The target is a putative pre-16S rRNA nuclease from Candidatus Magasanikbacteria, or possibly one domain of it: MYPILGIDYGTARIGCAIADAATHIPLPHATIQVKTKEDAFARIVRMVSDERIATVVVGLPLGQEGKETPMSAKAHAFGEELKQKINANVVFEDERYTSRMGKEASNPKEQRTKGNADQRAAMFIVERFIGRL

The starting design is a 77-residue minibinder: SNEEDQRLIRELDRAIRMVKGYYAKLKQFLKDTKAALKASSSGKDRAALKAKIASIKKQMKQAAGYIADNEQERADV

Backbone model:
Amino acid sequence: MYPILGIDYGTARIGCAIADAATHIPLPHATIQVKTKEDAFARIVRMVSDERIATVVVGLPLGQEGKETPMSAKAHAFGEELKQKINANVVFEDERYTSRMGKEASNPKEQRTKGNADQRAAMFIVERFIGRL
Amino acid sequence: SNEEDQRLIRELDRAIRMVKGYYAKLKQFLKDTKAALKASSSGKDRAALKAKIASIKKQMKQAAGYIADNEQERADV
């Protein structure tokens, strides 16, 4: 099951956190700036291989009462397509009431701040998944 | 808005608290893994322990950097 890669999927950025196989501790790992959908998949596939990820957990930013949102539908489609490209297990974590809109950063300080937020979200996704085991 | 700022502060406080706790755990894992390496005589076991030490040190550096960044972000809110 470990290492676990958590994904906070967004159209502008993808936040990544990893729970290590040696420690099982989820820490922020990276933020991917999305250039194209194909490039984003290639980077995630490479990360899964390089980090020897056993499980990928994709957050679903569901709306009120667990309703699918446009972003949760995109996150779900991303995870389903990822299943076809990697050998690791892909699972989904319900992240109800998380409504974060992805916007491009306009300067380096904003870019770092938004990247930190994406990585925090990914870390929380992994922490919540681990907490249910 | 004030409501958004309060939500951000709570998120940052949760992240900072969580990663500080993880840093303390990593510090203990490092100590224990170094002790295990010192006691080991198997070449295969020693290689695995050295890799684990390297991984823990990398994680500690990542955690420390992230704590500092999030504390600065919190201060700026």

The site combines a helical face of the target, bearing Arg120, Met123, Phe124 and Glu127, with a loop and strand running from Asp20 to Pro28. The binder lays two helices against it. All structures and binding outcomes here come from computation, not measurement. Each mutant is compared with the parent sequence, meaning the best design so far.

Q: I can only afford mutants that improve binding. Does L26R qualify?

A: It qualifies; predicted binding goes up, and L26R enters the parent sequence. In the binder's first helix, Leu26 packs against the target's Thr23 and Ile25, whereas arginine forms a salt bridge with Asp20. The pose also shifts: the binder's Val19 now meets Leu27, and its Glu11 lets go of Arg120. The gain may come from the charge pair, the new seating or both.

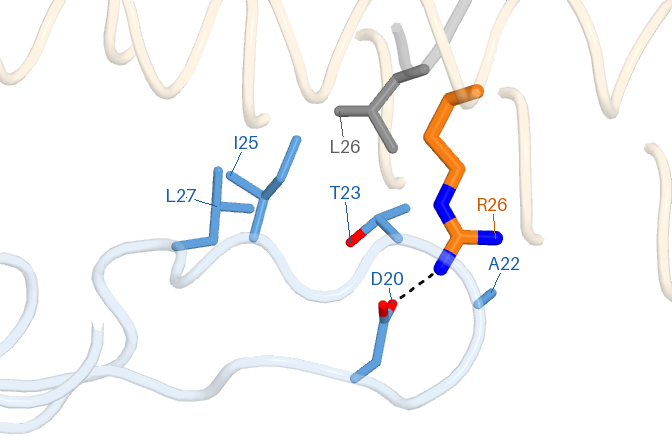
L26R near the target's Asp20, Thr23 and Ile25, with the old side chain gray, the new one orange and target residues blue. The close-ups each come from a single predicted structure, whose polar contacts are dashed; the text follows the consensus of the predictions, so the two can differ.

Q: Is R14H with K25W an upgrade?

A: No, it's a predicted downgrade. Histidine still touches the target's Phe124, but replaces Arg14's salt bridge to Glu127 with a hydrogen bond. Tryptophan packs against the target's Ala22 and Thr23, giving up Lys25's contact with Ile25 and its hydrogen bond to the Thr23 backbone. Either change could be responsible.

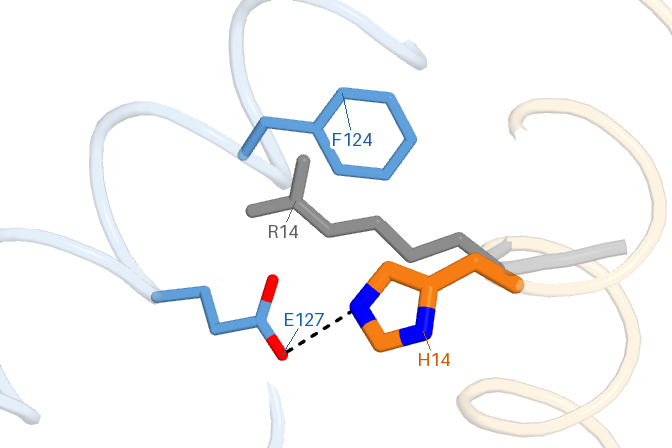
R14H beside the target's Phe124 and Glu127.

Q: What's the call on E73N: keep, cut or indifferent?

A: Keep; predicted binding improves, and the parent sequence gains E73N. Glu73, in the second helix, forms a salt bridge with the target's Arg120, while asparagine makes no lasting contact. The binder's Asn70 also loses its hydrogen bond to Arg120, and Glu11 regains its salt bridge there. Arg120 thus switches partners, though the contacts don't establish why that helps.

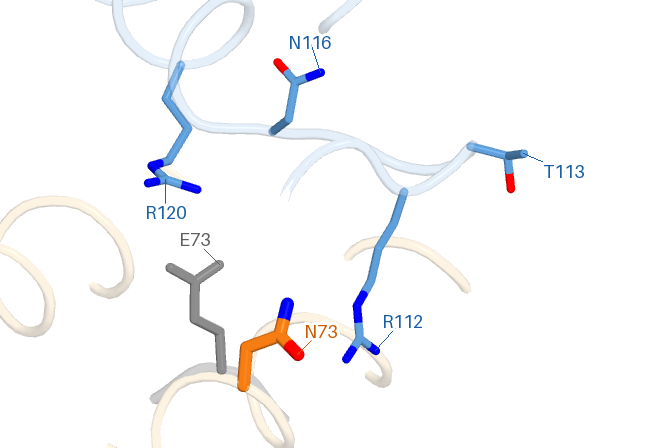
E73N with the target's Thr113, Asn116 and Arg120.

Q: Will F29Q let the binder engage the target more strongly?

A: No, about as strongly in the model, so it isn't adopted. Phe29, in the first helix, has no stable target contact in the parent sequence, and glutamine only grazes the target's Ala22. Little is lost or gained.

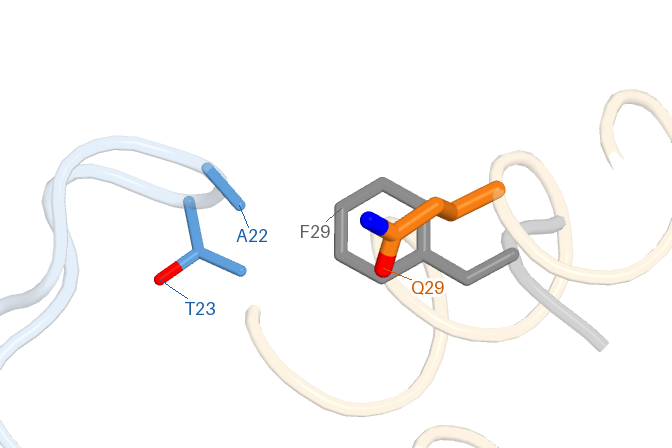
F29Q near the target's Ala22 and Thr23.

Q: Does L8F reduce binding?

A: No, predicted binding holds. Early in the first helix, Leu8 just brushes the target's Arg120, and phenylalanine rests against Glu110 instead. A charged neighbor probably offers an aromatic ring little reward.

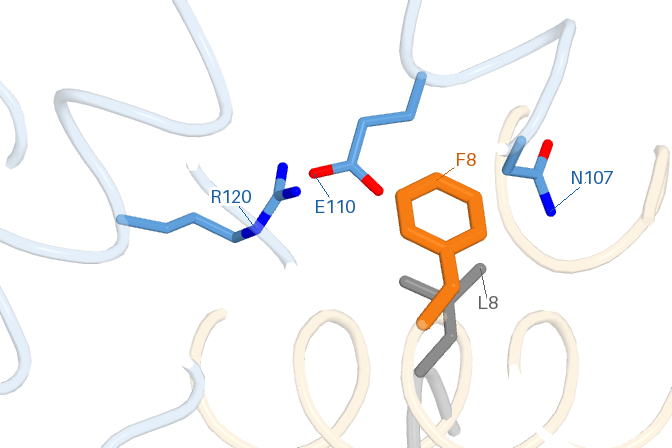
L8F with the target's Asn107, Glu110 and Arg120.

Q: Is binding better after E11Q, or not?

A: Not better; the prediction is essentially unchanged. Glutamine keeps Glu11's packing against the target's Phe124 but loses the salt bridge to Arg120. That bridge appears dispensable when a neutral side chain of similar shape takes over.

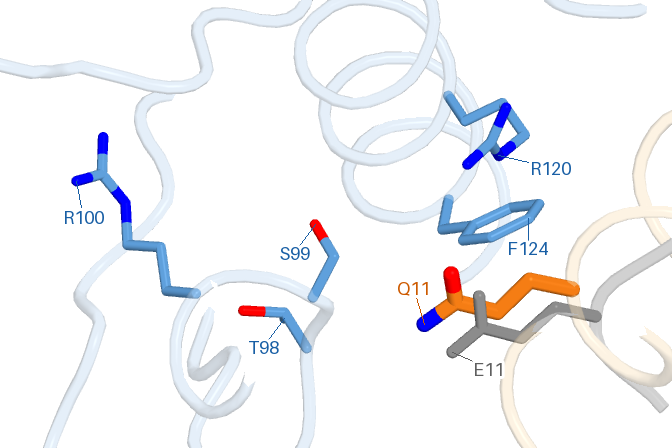
E11Q beside the target's Arg120 and Phe124.

Q: Does Y22F with F29K earn a place in the budget?

A: It doesn't; predicted binding is flat. Phenylalanine covers the target's Thr23, Ile25 and Leu27 just as Tyr22 does, suggesting that the ring matters more than the hydroxyl. Lys29, like Phe29, finds no steady partner. The binder's Arg26 loses its bridge to Asp20 without an evident net cost.

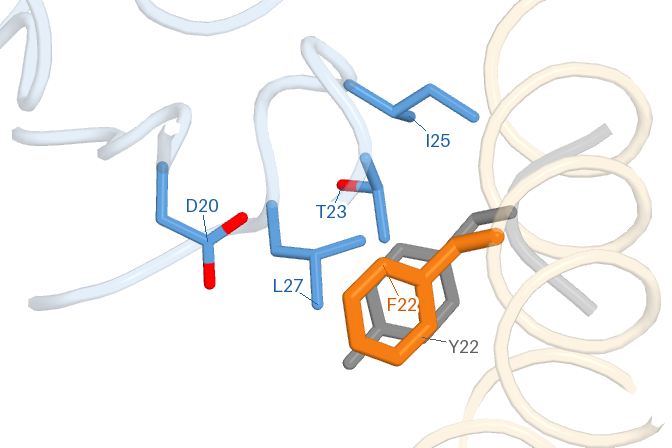
Y22F against the target's Thr23, Ile25 and Leu27.

Q: Is E11W a step up from the parent sequence?

A: No, the model makes it a step down. Tryptophan keeps the contact with the target's Phe124 and adds Thr98 and Ser99, but cannot form the Arg120 salt bridge. Since glutamine drops that bridge harmlessly, a bulky ring in polar surroundings is the likelier problem.

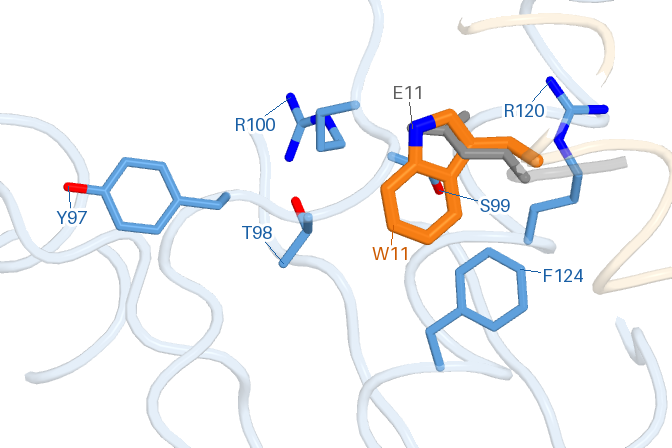
E11W among the target's Thr98, Ser99, Arg120 and Phe124.

Q: Keep, cut or indifferent on E11R?

A: Cut; predicted binding worsens. Arginine trades the bridge to the target's Arg120 for bridges to Glu104 and Glu110, while still touching Phe124. These attractive contacts don't explain the decline. A longer, positive side chain may sit poorly so close to Arg120.

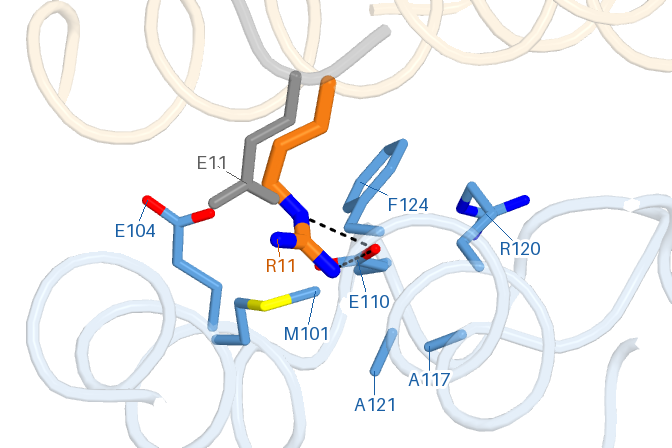
E11R with the target's Glu104, Glu110, Arg120 and Phe124.

Q: Will Y66F tighten the binder's hold?

A: No, the predicted hold is far weaker. Tyr66, in the second helix, packs against the target's Pro28; phenylalanine does too, and adds Met123. Only a hydroxyl is removed, and the parent sequence's contacts don't account for so large a loss. One clue is that Tyr66 hydrogen-bonds to the backbone of Asn116 and Arg120 in the starting design, so its polar tip may suit this spot.

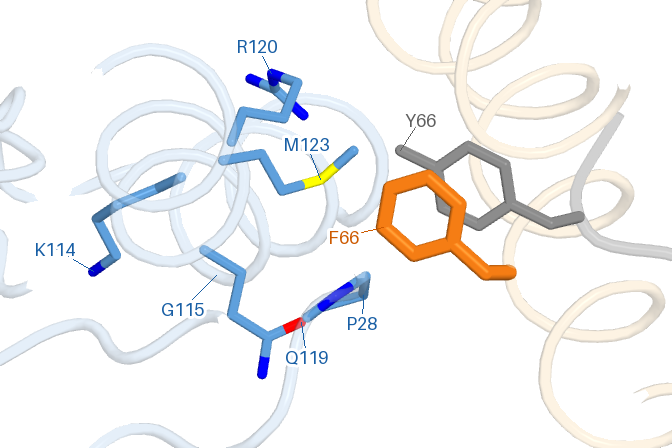
Y66F near the target's Pro28, Arg120 and Met123.

Q: Does A15V weaken binding?

A: No, computed binding stays level. Ala15, in the first helix, sits against the target's Arg120 and Phe124. Valine keeps both and reaches Met123, so there seems to be room for a little more bulk, though no benefit.

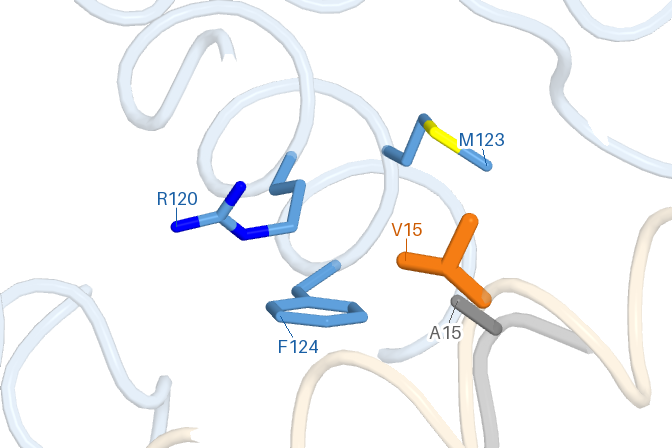
A15V against the target's Arg120, Met123 and Phe124.

Q: Is binding better after Y22V with Y66D?

A: No, it's predicted to be far worse, and the model can't place the binder reliably. The changes remove the ring covering the target's Thr23, Ile25 and Leu27, and the ring on Pro28. Valine is much shorter than tyrosine, and aspartate brings charge to a nonpolar contact, but their separate effects are unknown.

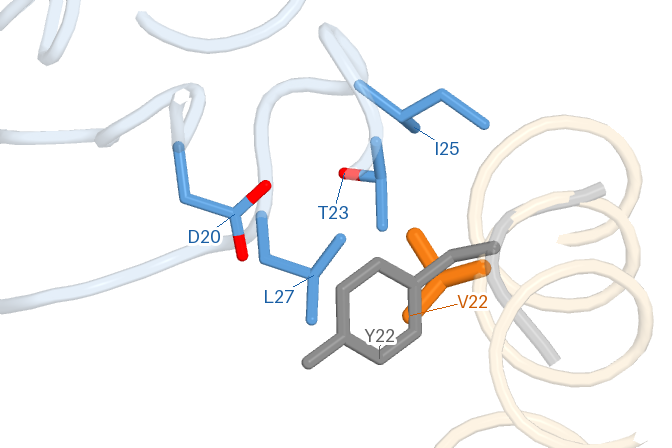
Y22V laid onto the parent sequence's pose, near the target's Thr23, Ile25 and Leu27.

Q: Is F29E worth paying for?

A: It isn't; predicted binding is flat. Phe29 has no steady partner, and glutamate merely skims the target's Ala22. This edge position seems indifferent to charge.

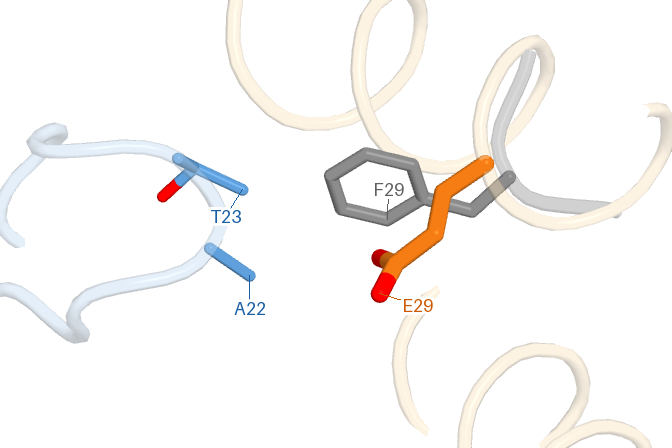
F29E near the target's Ala22 and Thr23.

Q: Is A15L an upgrade?

A: No, a predicted downgrade. Leucine keeps Ala15's contact with the target's Arg120 and reaches Pro28 and Met123, but both it and the binder's Met18 lose touch with Phe124. Where valine fits, the longer leucine probably nudges the helix away from that ring.

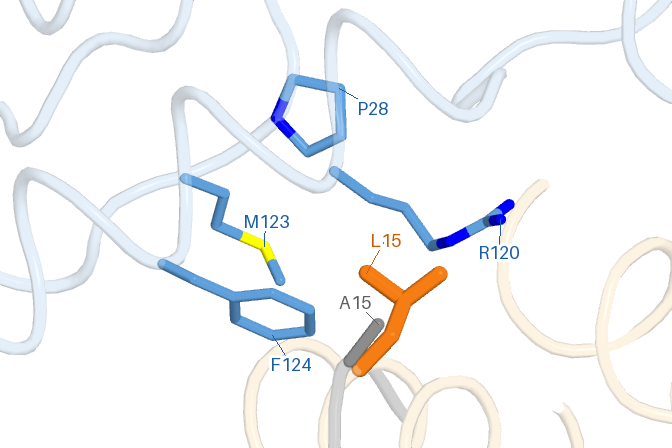
A15L among the target's Pro28, Arg120, Met123 and Phe124.

Q: What's the call on F29V?

A: Indifferent; predicted binding hardly moves. Neither phenylalanine nor valine holds a contact with the target. The bridge from the binder's Arg26 to Asp20 disappears again, further suggesting that it isn't essential.

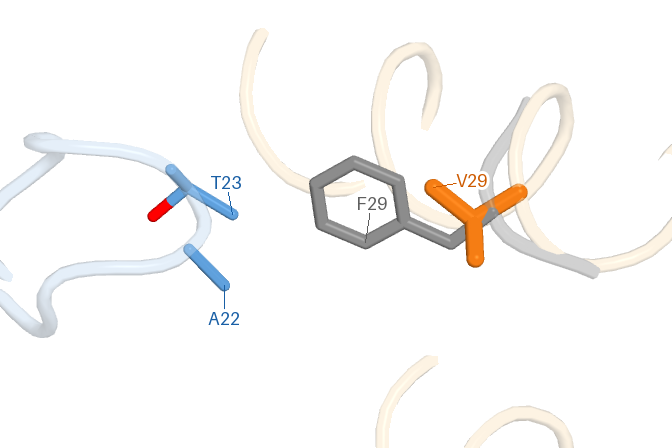
F29V near the target's Ala22 and Thr23.

Q: Will M18I with F29Q engage the target more strongly?

A: Yes, more strongly in the prediction, and both changes join the parent sequence. In the first helix, isoleucine packs against the same target residues as Met18: Pro26, Met123, Phe124 and Glu127. Gln29 hydrogen-bonds to the backbone of the target's Ala22, where Phe29 makes no lasting contact. F29Q alone is neutral, which points to M18I or the combination. The stiffer, branched isoleucine may fit this largely nonpolar patch more snugly.

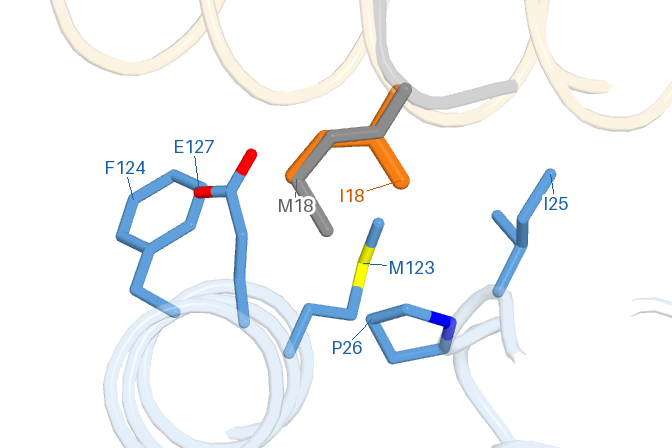
M18I against the target's Pro26, Met123, Phe124 and Glu127.

Q: Does A15R with V77I reduce binding?

A: Yes, predicted binding falls sharply, and no dependable pose emerges. Val77, at the binder's tail, has no steady target contact, whereas Ala15 lies against Arg120 and Phe124. A long, positive side chain in that tight space is the likelier cause, though neither change is tested alone.

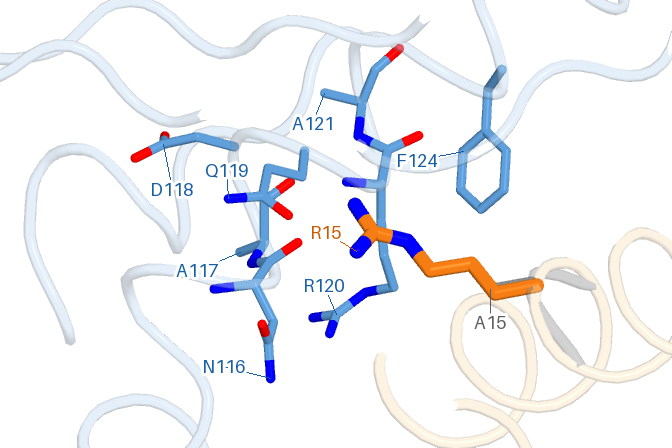
A15R laid onto the parent sequence's pose, near the target's Arg120 and Phe124.

Q: Is binding better after R7M with Y66D, or not?

A: Not better; it's far worse in the model, with the binder's placement uncertain. Arg7, in the first helix, has no regular target partner, while Tyr66 rests on Pro28. Suspicion falls on Y66D, since every mutant replacing that tyrosine fares badly.

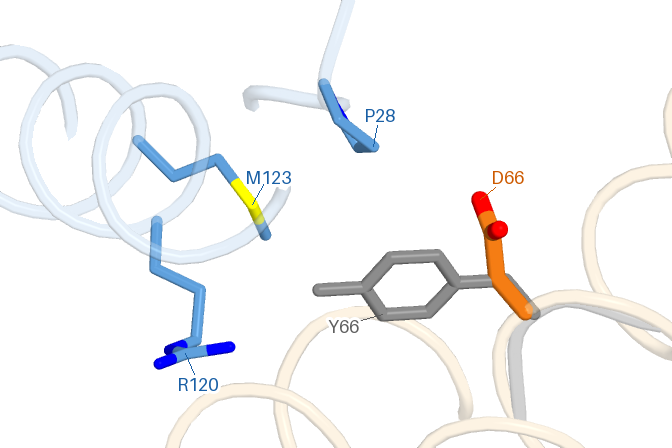
Y66D laid onto the parent sequence's pose, near the target's Pro28, Arg120 and Met123.

The best design carries M18I, L26R, F29Q and E73N. It has a confidently modelled interface and is predicted to bind far better than the start.

Its sequence is: SNEEDQRLIRELDRAIRIVKGYYAKRKQQLKDTKAALKASSSGKDRAALKAKIASIKKQMKQAAGYIADNEQNRADV

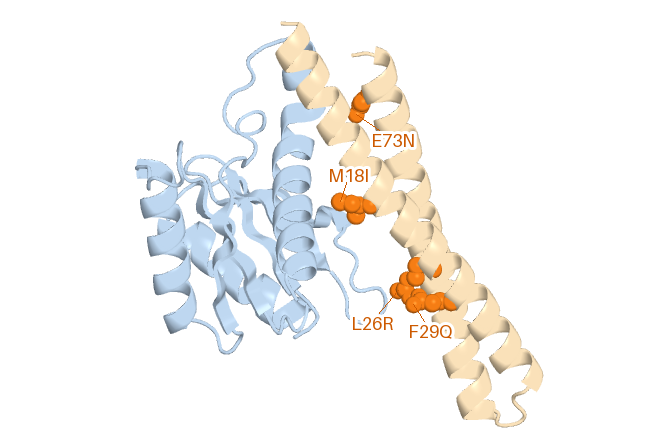
The final complex, with the target pale blue, the binder pale orange and the changed side chains as orange spheres.

For this target, the predictions favor a first helix that fits closely against Arg120, Met123 and Phe124, with alanine or valine at binder position 15 and isoleucine at 18, the latter tested only alongside Gln29. An aromatic ring at 22 covers the target's Ile25 and Leu27. In the second helix, tyrosine at 66 rests on Pro28, and even phenylalanine is a poor substitute.

Around that core, the predictions favor arginine over leucine at 26, facing the target's Asp20, asparagine over glutamate at 73, and glutamate or glutamine at 11. The binder's Arg14 and Lys25 are best retained, since replacing them together hurts, while position 29 tolerates varied chemistry. Avoid long side chains at 15, tryptophan or arginine at 11, and the loss of Tyr66.